The target was a cupin from Hyphomonas, a member of a protein family known for its β-barrel fold. The binder was a nanobody.

Target sequence: MALKHAASGERVDLHPLGSRVSTEKTSAIVRTKSFEAVRLIVLSGTEIPSHKVTGQIMFHCIEGHVQLGLADRTIDLLPGHWVYLDHEEHHALRGIQDSSLLMTILFDGG

Starting nanobody: QVQLQESGGGLVQAGGSLRLSCAASGRTDRLRIMGWFRQAPGKEREFVTAIMLILGETNYADSVKGRFTISRDNAKNTAYLQMNSLKPEDTAVYYCAGLEEYGDLDPEDADYWGQGTQVTVSS

Computed backbone of the complex, before any changes:
Amino acid sequence: MALKHAASGERVDLHPLGSRVSTEKTSAIVRTKSFEAVRLIVLSGTEIPSHKVTGQIMFHCIEGHVQLGLADRTIDLLPGHWVYLDHEEHHALRGIQDSSLLMTILFDGG
Amino acid sequence: QVQLQESGGGLVQAGGSLRLSCAASGRTDRLRIMGWFRQAPGKEREFVTAIMLILGETNYADSVKGRFTISRDNAKNTAYLQMNSLKPEDTAVYYCAGLEEYGDLDPEDADYWGQGTQVTVSS
Repeated sequence: MALKHAASGERVDLHPLGSRVSTEKTSAIVRTKSFEAVRLIVLSGTEIPSHKVTGQIMFHCIEGHVQLGLADRTIDLLPGHWVYLDHEEHHALRGIQDSSLLMTILFDGG
Repeated sequence: QVQLQESGGGLVQAGGSLRLSCAASGRTDRLRIMGWFRQAPGKEREFVTAIMLILGETNYADSVKGRFTISRDNAKNTAYLQMNSLKPEDTAVYYCAGLEEYGDLDPEDADYWGQGTQVTVSS
């Protein structure tokens, strides 16, 4: 199977990947009509320039250290940190350490 | 709906170069990955390369590594395939594909396909 999603009711283990984070790829855990949940991998030194998504977005840092750049400030995301961005908010990401995050996007209606 | 339109195909001598473009139009805001497949006569469609549009991560089939480079211009919703050091075995119809989620771009999972553009590499 090319894409493997968690089934309804299936437990997904989001504990830190540890040393395997450097070889893991960003992938969707589940995608429905209403939302997408993604295991996001941001390796040390990776820079994702400012962009926005259509919808509301949440980041939950599971391991590592990511800087989240916002219009007027930069926020450090360390393990356990969670942040929500409203519609149309531009954001950038920079990996300070090899990191994995749960990224969730709530789609705009339609 | 997303529409994909390839351009840039043609006839080229072995050792030469071509650049393909794939422009995405329509509701592109959920597009996560764009990439290329190719199909030679009598063969199955095979993966060539893909790029994660926002994240920039790329993946290449072994047969094209070092010779082909994928890139994108998000402002134009366009992916590009630079093909260098072309060989006769690269002759195929090249198809652009798009995927609305993160993961591997496979033929059975792609959400959108272009119509294809012919690349012919003569010896």

The site spanned several strands and adjoining loops of the target, mixing hydrophobic residues such as Val38, Leu40 and Ile48 with the charged Lys25, Arg31 and Glu36. Residues are numbered sequentially along each chain, not by an antibody scheme. All structures and binding outcomes were computed, and none was checked by experiment. Each mutant was made from, and compared with, the best nanobody so far, called the template.

## Mutant 1: L55I/D106T

In the starting nanobody, Leu55 of CDR2 lay against the target's Thr26, Leu40 and Ile48, while Asp106 of CDR3 had no lasting contact. The mutant ranked about level with the template, which was kept. Ile55 still reached target Thr26 and Ile48 but missed Leu40, and Thr106 stayed free. A hydrophobic side chain of equal size seemed an adequate replacement here.

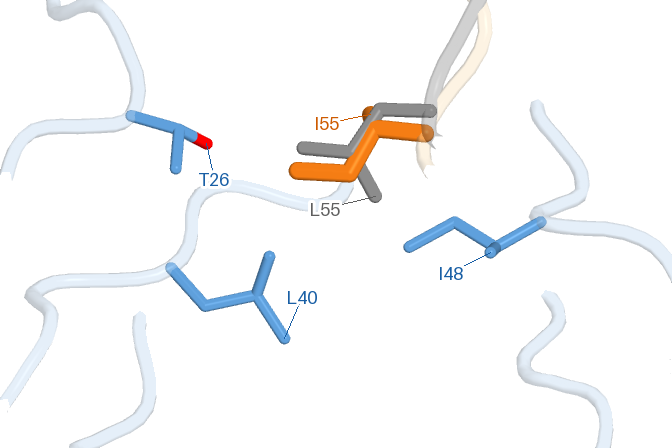
L55I beside target Thr26, Leu40 and Ile48, with the old side chain gray, the new one orange and target residues blue. Dashes in these pictures mark polar contacts in a single prediction; the discussion ignores those that don't recur across predictions.

## Mutant 2: L55M/E100R/Y102F

Leu55 changed along with two CDR3 residues. Glu100 had formed a salt bridge and a backbone hydrogen bond with target Arg31. Tyr102 had rested on target Thr26, Ser27 and Val38, pairing backbones with Ala28. These substitutions were predicted to diminish binding. The nanobody could not be placed reliably. Repulsion between its Arg100 and target Arg31 was one plausible cause.

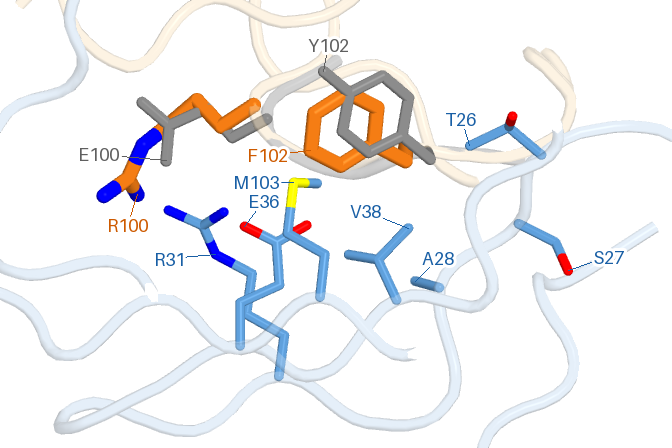
Y102F and E100R with target Thr26, Ala28, Arg31 and Val38.

## Mutant 3: R30K/E100D

Arg30 of CDR1 touched target Phe107 and sat near the like-charged target Arg31, the partner of binder Glu100. The mutant ranked lower. Lys30 kept the Phe107 contact, while Asp100 kept the backbone hydrogen bond but lost the salt bridge. Aspartate, one methylene shorter than glutamate, probably lacked the reach.

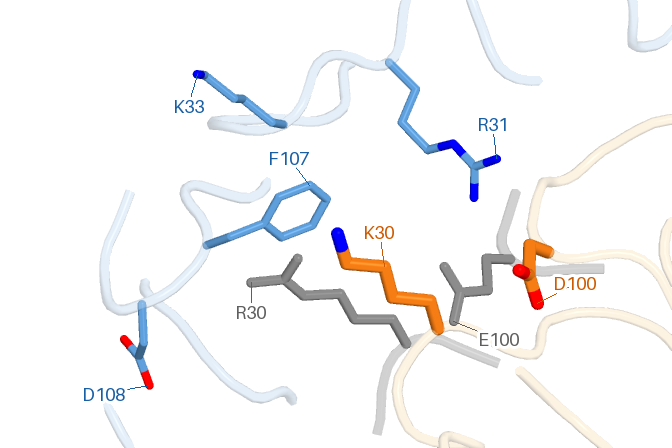
R30K and E100D near target Arg31 and Phe107.

## Mutant 4: R30Y/I54N

Binder Arg30 was replaced again, together with CDR2's Ile54, which leaned on target His51. This pair was predicted to boost binding and became the template. Tyr30 met target Thr54 and Phe107, and Asn54 stayed against His51. Binder Glu101 gained contact with target Arg31, and Tyr102 with Glu36 and Met103, although Leu55 left Thr26. Removing a positive charge near target Arg31 may have helped, but neither substitution was tested alone.

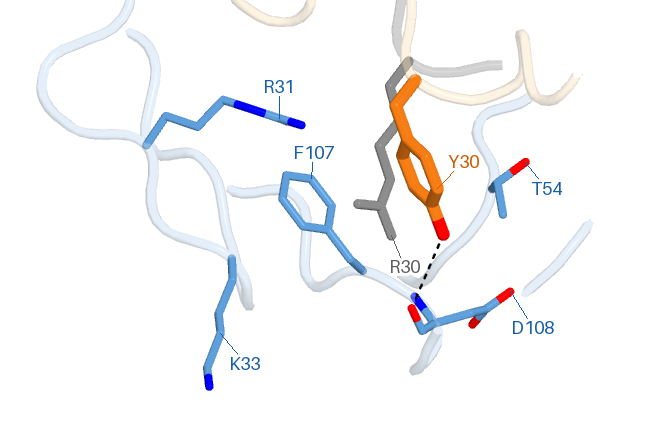
R30Y among target Arg31, Thr54 and Phe107.

## Mutant 5: Y30E/E57R

Binder Tyr30 lay on target Thr54 and Phe107, while CDR2's Glu57 only grazed target Lys25 and Thr26. Replacing both gave a lower rank. In a shifted pose, Glu30 formed a salt bridge with target Arg31, and Arg57 hydrogen-bonded to target Thr26 and the Ile41 backbone while touching Ile48. Lost packing on the target's Thr54, Phe107 and His51 may have outweighed those gains.

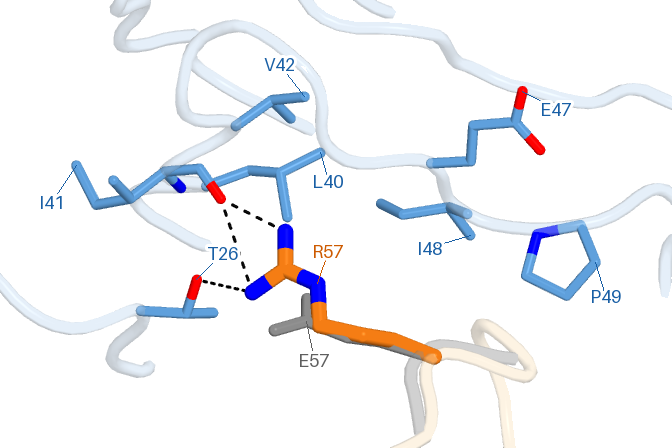
E57R with target Thr26, Ile41 and Ile48, the old binder overlaid on the new pose.

## Mutant 6: Y30N/E100D/Y102S

Besides Tyr30, this mutant altered binder Glu100, paired with target Arg31, and Tyr102, whose packing now covered target Thr26, Ser27, Val38 and Met103. It ranked far lower, and no dependable pose emerged. Removing two aromatic rings and shortening the acid probably stripped away too much of the interface.

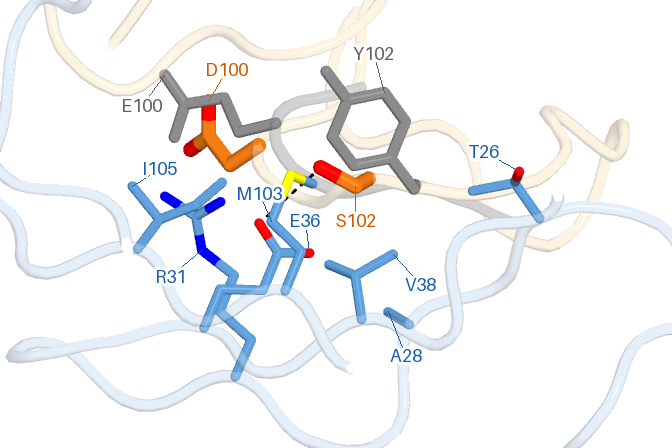
Y102S and E100D with target Ala28, Arg31, Val38 and Met103.

## Mutant 7: N54I/L55I/E57R

Within CDR2, Asn54 touched target His51, Leu55 touched target Leu40 and Ile48, and Glu57 sat at the interface's fringe. The combination was predicted to diminish binding sharply. Ile54 merely brushed target His51 and Val53, Ile55 retained only Ile48, and Arg57 found no stable partner. Binder Met52 also left target Thr26, suggesting that the whole loop had loosened.

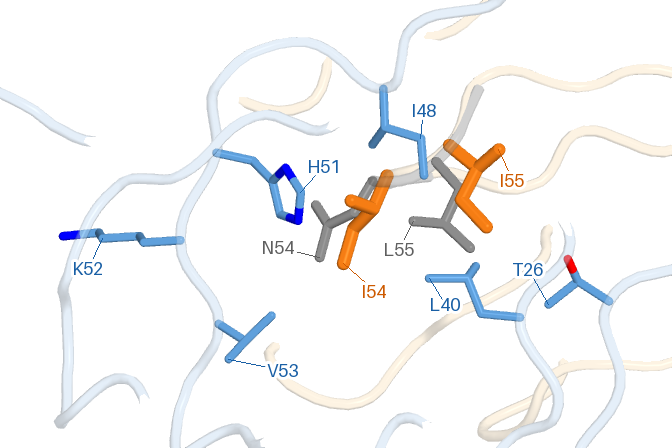
L55I and N54I beside target Leu40, Ile48, His51 and Val53.

## Mutant 8: N54I/E57R/T58I

Binder Asn54, on target His51, and the peripheral Glu57 changed alongside Thr58, which had no persistent contact. The result ranked far lower. Yet Ile54 reached target Val53 and Ile105, and Arg57 engaged target Thr26, Ile41 and Ile48, while Ile58 stayed free. Binder Tyr30 lost target Thr54, and Glu101 its packing on Arg31, but the contacts did not explain so large a drop.

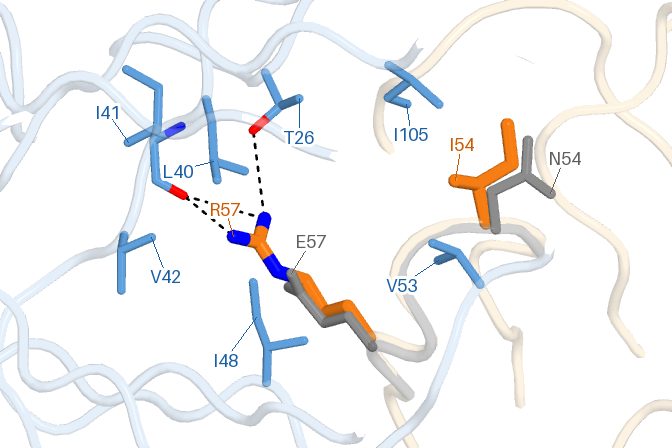
N54I and E57R with target Thr26, Ile41, Ile48, Val53 and Ile105, the old binder overlaid on the new pose.

## Mutant 9: L55V/G103R

Binder Leu55 spanned target Leu40 and Ile48, and CDR3's Gly103 skimmed target Thr26 and Ser27. This pair was predicted to diminish binding. The shorter Val55 reached only Ile48. Arg103 touched target Ala2, while its neighbor Tyr102 lost target Met103 and a backbone hydrogen bond to Glu36. Either reduced hydrophobic contact or a disturbed CDR3 could have been responsible.

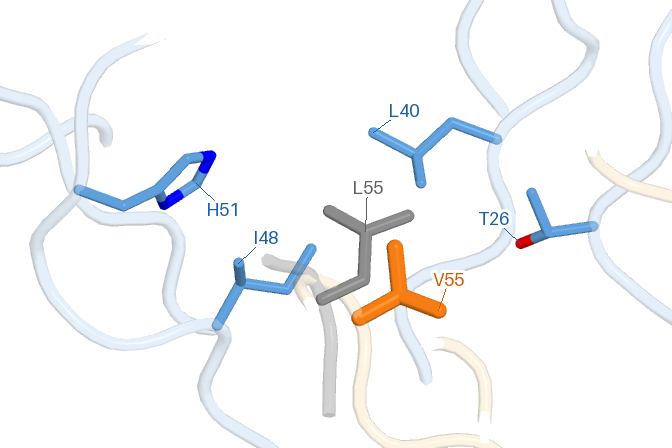
L55V near target Leu40 and Ile48.

## Mutant 10: N54I/E57R

Here binder Asn54, against target His51, and Glu57, near target Lys25 and Thr26, changed without a third substitution. The mutant ranked lower. Ile54 held His51 and Arg57 scarcely reached target Glu24 and Leu43, leaving no clear structural cause. The decline was milder than in mutants 7 and 8, implying that L55I and T58I each added a penalty in this background.

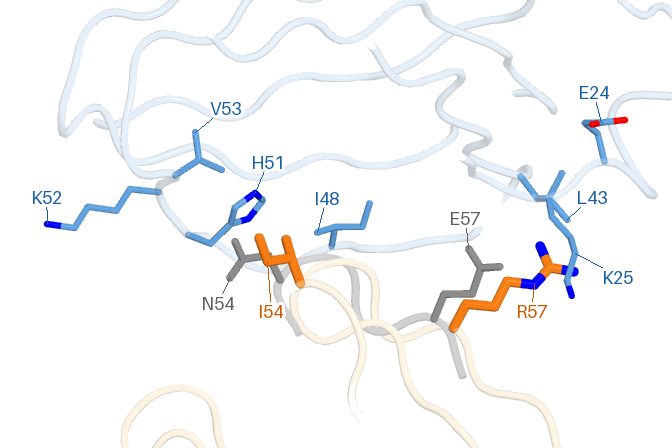
N54I and E57R with target Glu24, Leu43 and His51.

## Mutant 11: N59D/E101Y/Y102T

Asn59 of CDR2 had no regular partner. In CDR3, Glu101 hydrogen-bonded to target His5 and touched Arg31, while Tyr102 covered the patch around target Val38. A much lower rank followed, with no trustworthy model of the complex. As in mutant 6, a small hydroxyl-bearing residue may have been unable to replace the ring at 102, though the other substitutions could have contributed.

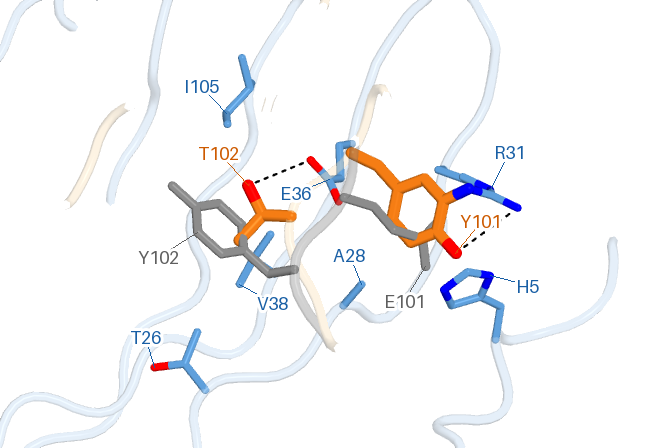
Y102T and E101Y with target His5, Ala28, Arg31 and Val38.

## Mutant 12: M52Q/Y102F

Met52 of CDR2 rested on target Thr26, which also formed part of the patch beneath binder Tyr102. The substitutions were predicted to diminish binding. Phe102 preserved tyrosine's contacts and added packing on target Glu36 and Ile105. However, Gln52 disengaged, and binder Asp104 lost its salt bridge with target Lys25. Those losses seemed a likelier explanation than the fit of the ring.

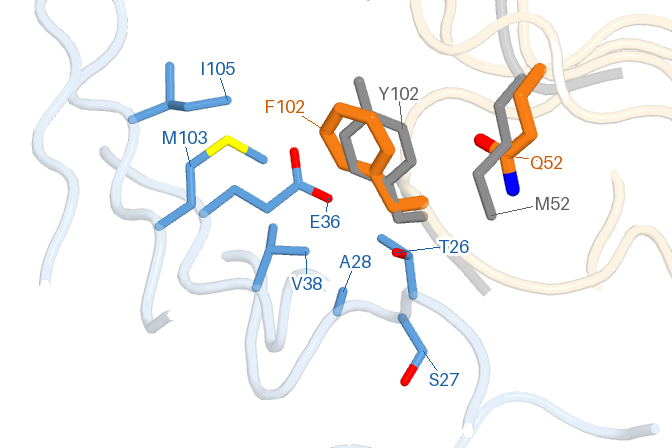
Y102F and M52Q beside target Thr26, Glu36, Val38 and Ile105.

## Mutant 13: L55I/E57R/T58I

Of these CDR2 residues, only Leu55 was well engaged, on target Leu40 and Ile48. Glu57 made glancing contact and Thr58 nothing lasting. The mutant ranked higher and became the template.

The pose shifted. Ile55 touched target Leu40 and made a backbone hydrogen bond to His51. Arg57 hydrogen-bonded to target Thr26 and the Ile41 backbone while lying along Ile48, a role suited to its long chain and polar tip. Ile58 met target Pro49, and Asn54 moved to target Ile105. This broader CDR2 contact apparently outweighed CDR1's departure from target Thr54 and Phe107. Each substitution had appeared in a lower-ranked mutant, so the benefit seemed to depend on the combination.

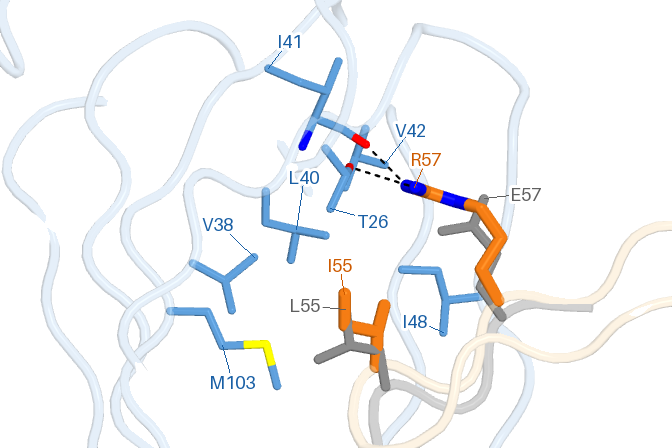
L55I and E57R with target Thr26, Leu40, Ile41 and Ile48, the old binder overlaid on the new pose.

## Mutant 14: R32H/D109Q

Arg32 of CDR1 formed a salt bridge with target Glu36 and lay against target Arg31 despite their like charges. Asp109 of CDR3 hardly reached target Met1. The pair was predicted to diminish binding greatly. His32 hydrogen-bonded to both Arg31 and Glu36, but the salt bridge was gone. Binder Glu100 and Glu101 also lost their bonds to target Arg31. Histidine, shorter and mostly neutral, probably could not sustain this charged network.

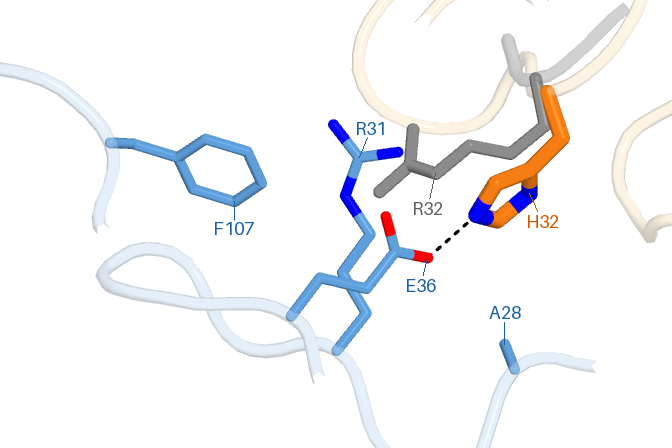
R32H next to target Arg31 and Glu36.

## Mutant 15: Y30E/N54I

In the template's pose, binder Tyr30 only brushed target Arg31, and Asn54 lay on target Ile105. This mutant was predicted to boost binding and became the template. Glu30 formed a salt bridge with Arg31, while Ile54 nestled against target Ile105 and Phe107 and made a backbone hydrogen bond to His51. Both substitutions had featured in lower-ranked mutants. The likely difference was that Tyr30 now had little packing to lose, and position 54 already faced a hydrophobic surface.

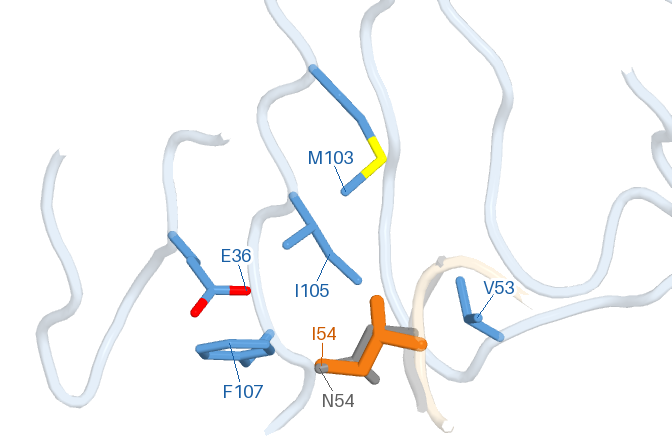
N54I among target Val53, Met103, Ile105 and Phe107.

## Mutant 16: I55L/Y102H

Binder Ile55 touched target Leu40 and Met103 and bonded to His51. Tyr102 covered target Thr26, Ser27, Ala28, Glu36 and Val38, with a hydrogen bond to Glu36. The mutant ranked far lower. Leu55 additionally reached target Phe59 and Leu93 but lost the His51 bond. His102 kept a hydrogen bond to Glu36 yet packed only against Val38, so the smaller, more polar ring may explain much of the decline.

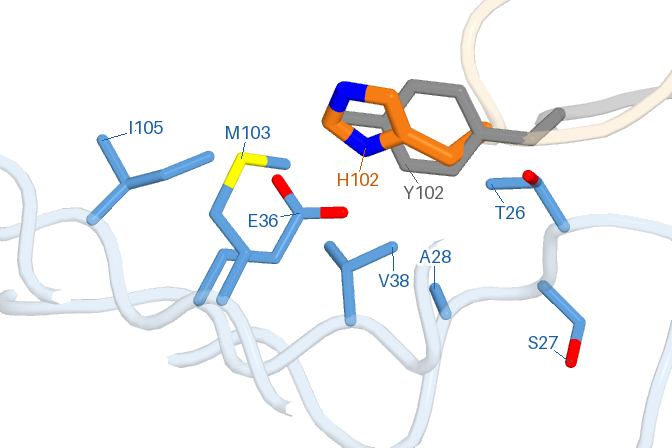
Y102H with target Thr26, Ser27, Ala28, Glu36 and Val38.

## Mutant 17: R32K/Y102F/D109N

Binder Arg32 and Tyr102 both bonded to target Glu36, while Asp109 had no stable contact. These substitutions were predicted to diminish binding markedly. Lys32 kept the salt bridge but no longer lay against target Arg31, and Phe102, lacking a hydroxyl, lost Glu36. Binder Glu30 and Glu100 lost bonds to target Arg31, as did Arg57 to target Thr26. Individually conservative changes seemed to have unsettled a shared polar network.

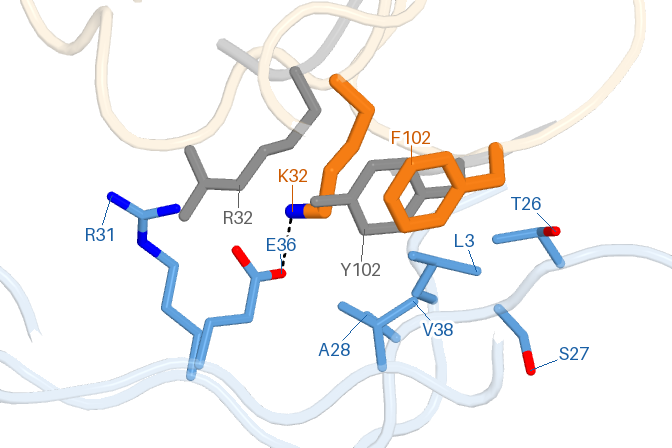
Y102F and R32K beside target Ala28, Arg31, Glu36 and Val38.

## The final design

Mutant 15 was the best overall and ranked far higher than the start. It carried R30E/L55I/E57R/T58I, with position 54 back at its original isoleucine.

Final nanobody: QVQLQESGGGLVQAGGSLRLSCAASGRTDELRIMGWFRQAPGKEREFVTAIMLIIGRINYADSVKGRFTISRDNAKNTAYLQMNSLKPEDTAVYYCAGLEEYGDLDPEDADYWGQGTQVTVSS

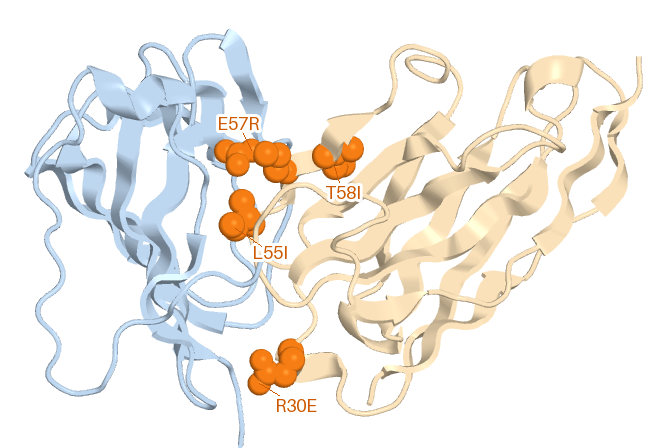
The final complex, with the target pale blue, the binder pale orange and side chains differing from the start as orange spheres.

Around the target's Arg31 and Glu36, the predictions favored a network of long, charged binder side chains: Glu30, Glu100 and Glu101 toward Arg31, and Arg32 toward Glu36. Binder Tyr102 supplied both a broad ring for the target's Thr26–Ala28 and Val38 patch and a hydrogen bond to Glu36. Nearby, binder Asp104 paired with target Lys25.

In CDR2, the predictions favored isoleucines at 54, 55 and 58, facing the target's Ile105/Phe107, Leu40/Met103 and Pro49 respectively, with Arg57 reaching target Thr26, Ile41 and Ile48. These choices, like Glu30, depended on their neighbors and on the shifted pose.

The predictions argued against shortening or reversing the charge of binder Glu100, replacing Arg32, or exchanging Tyr102, especially for a small polar residue. Each was tried only alongside other substitutions, so these cautions remained inferences.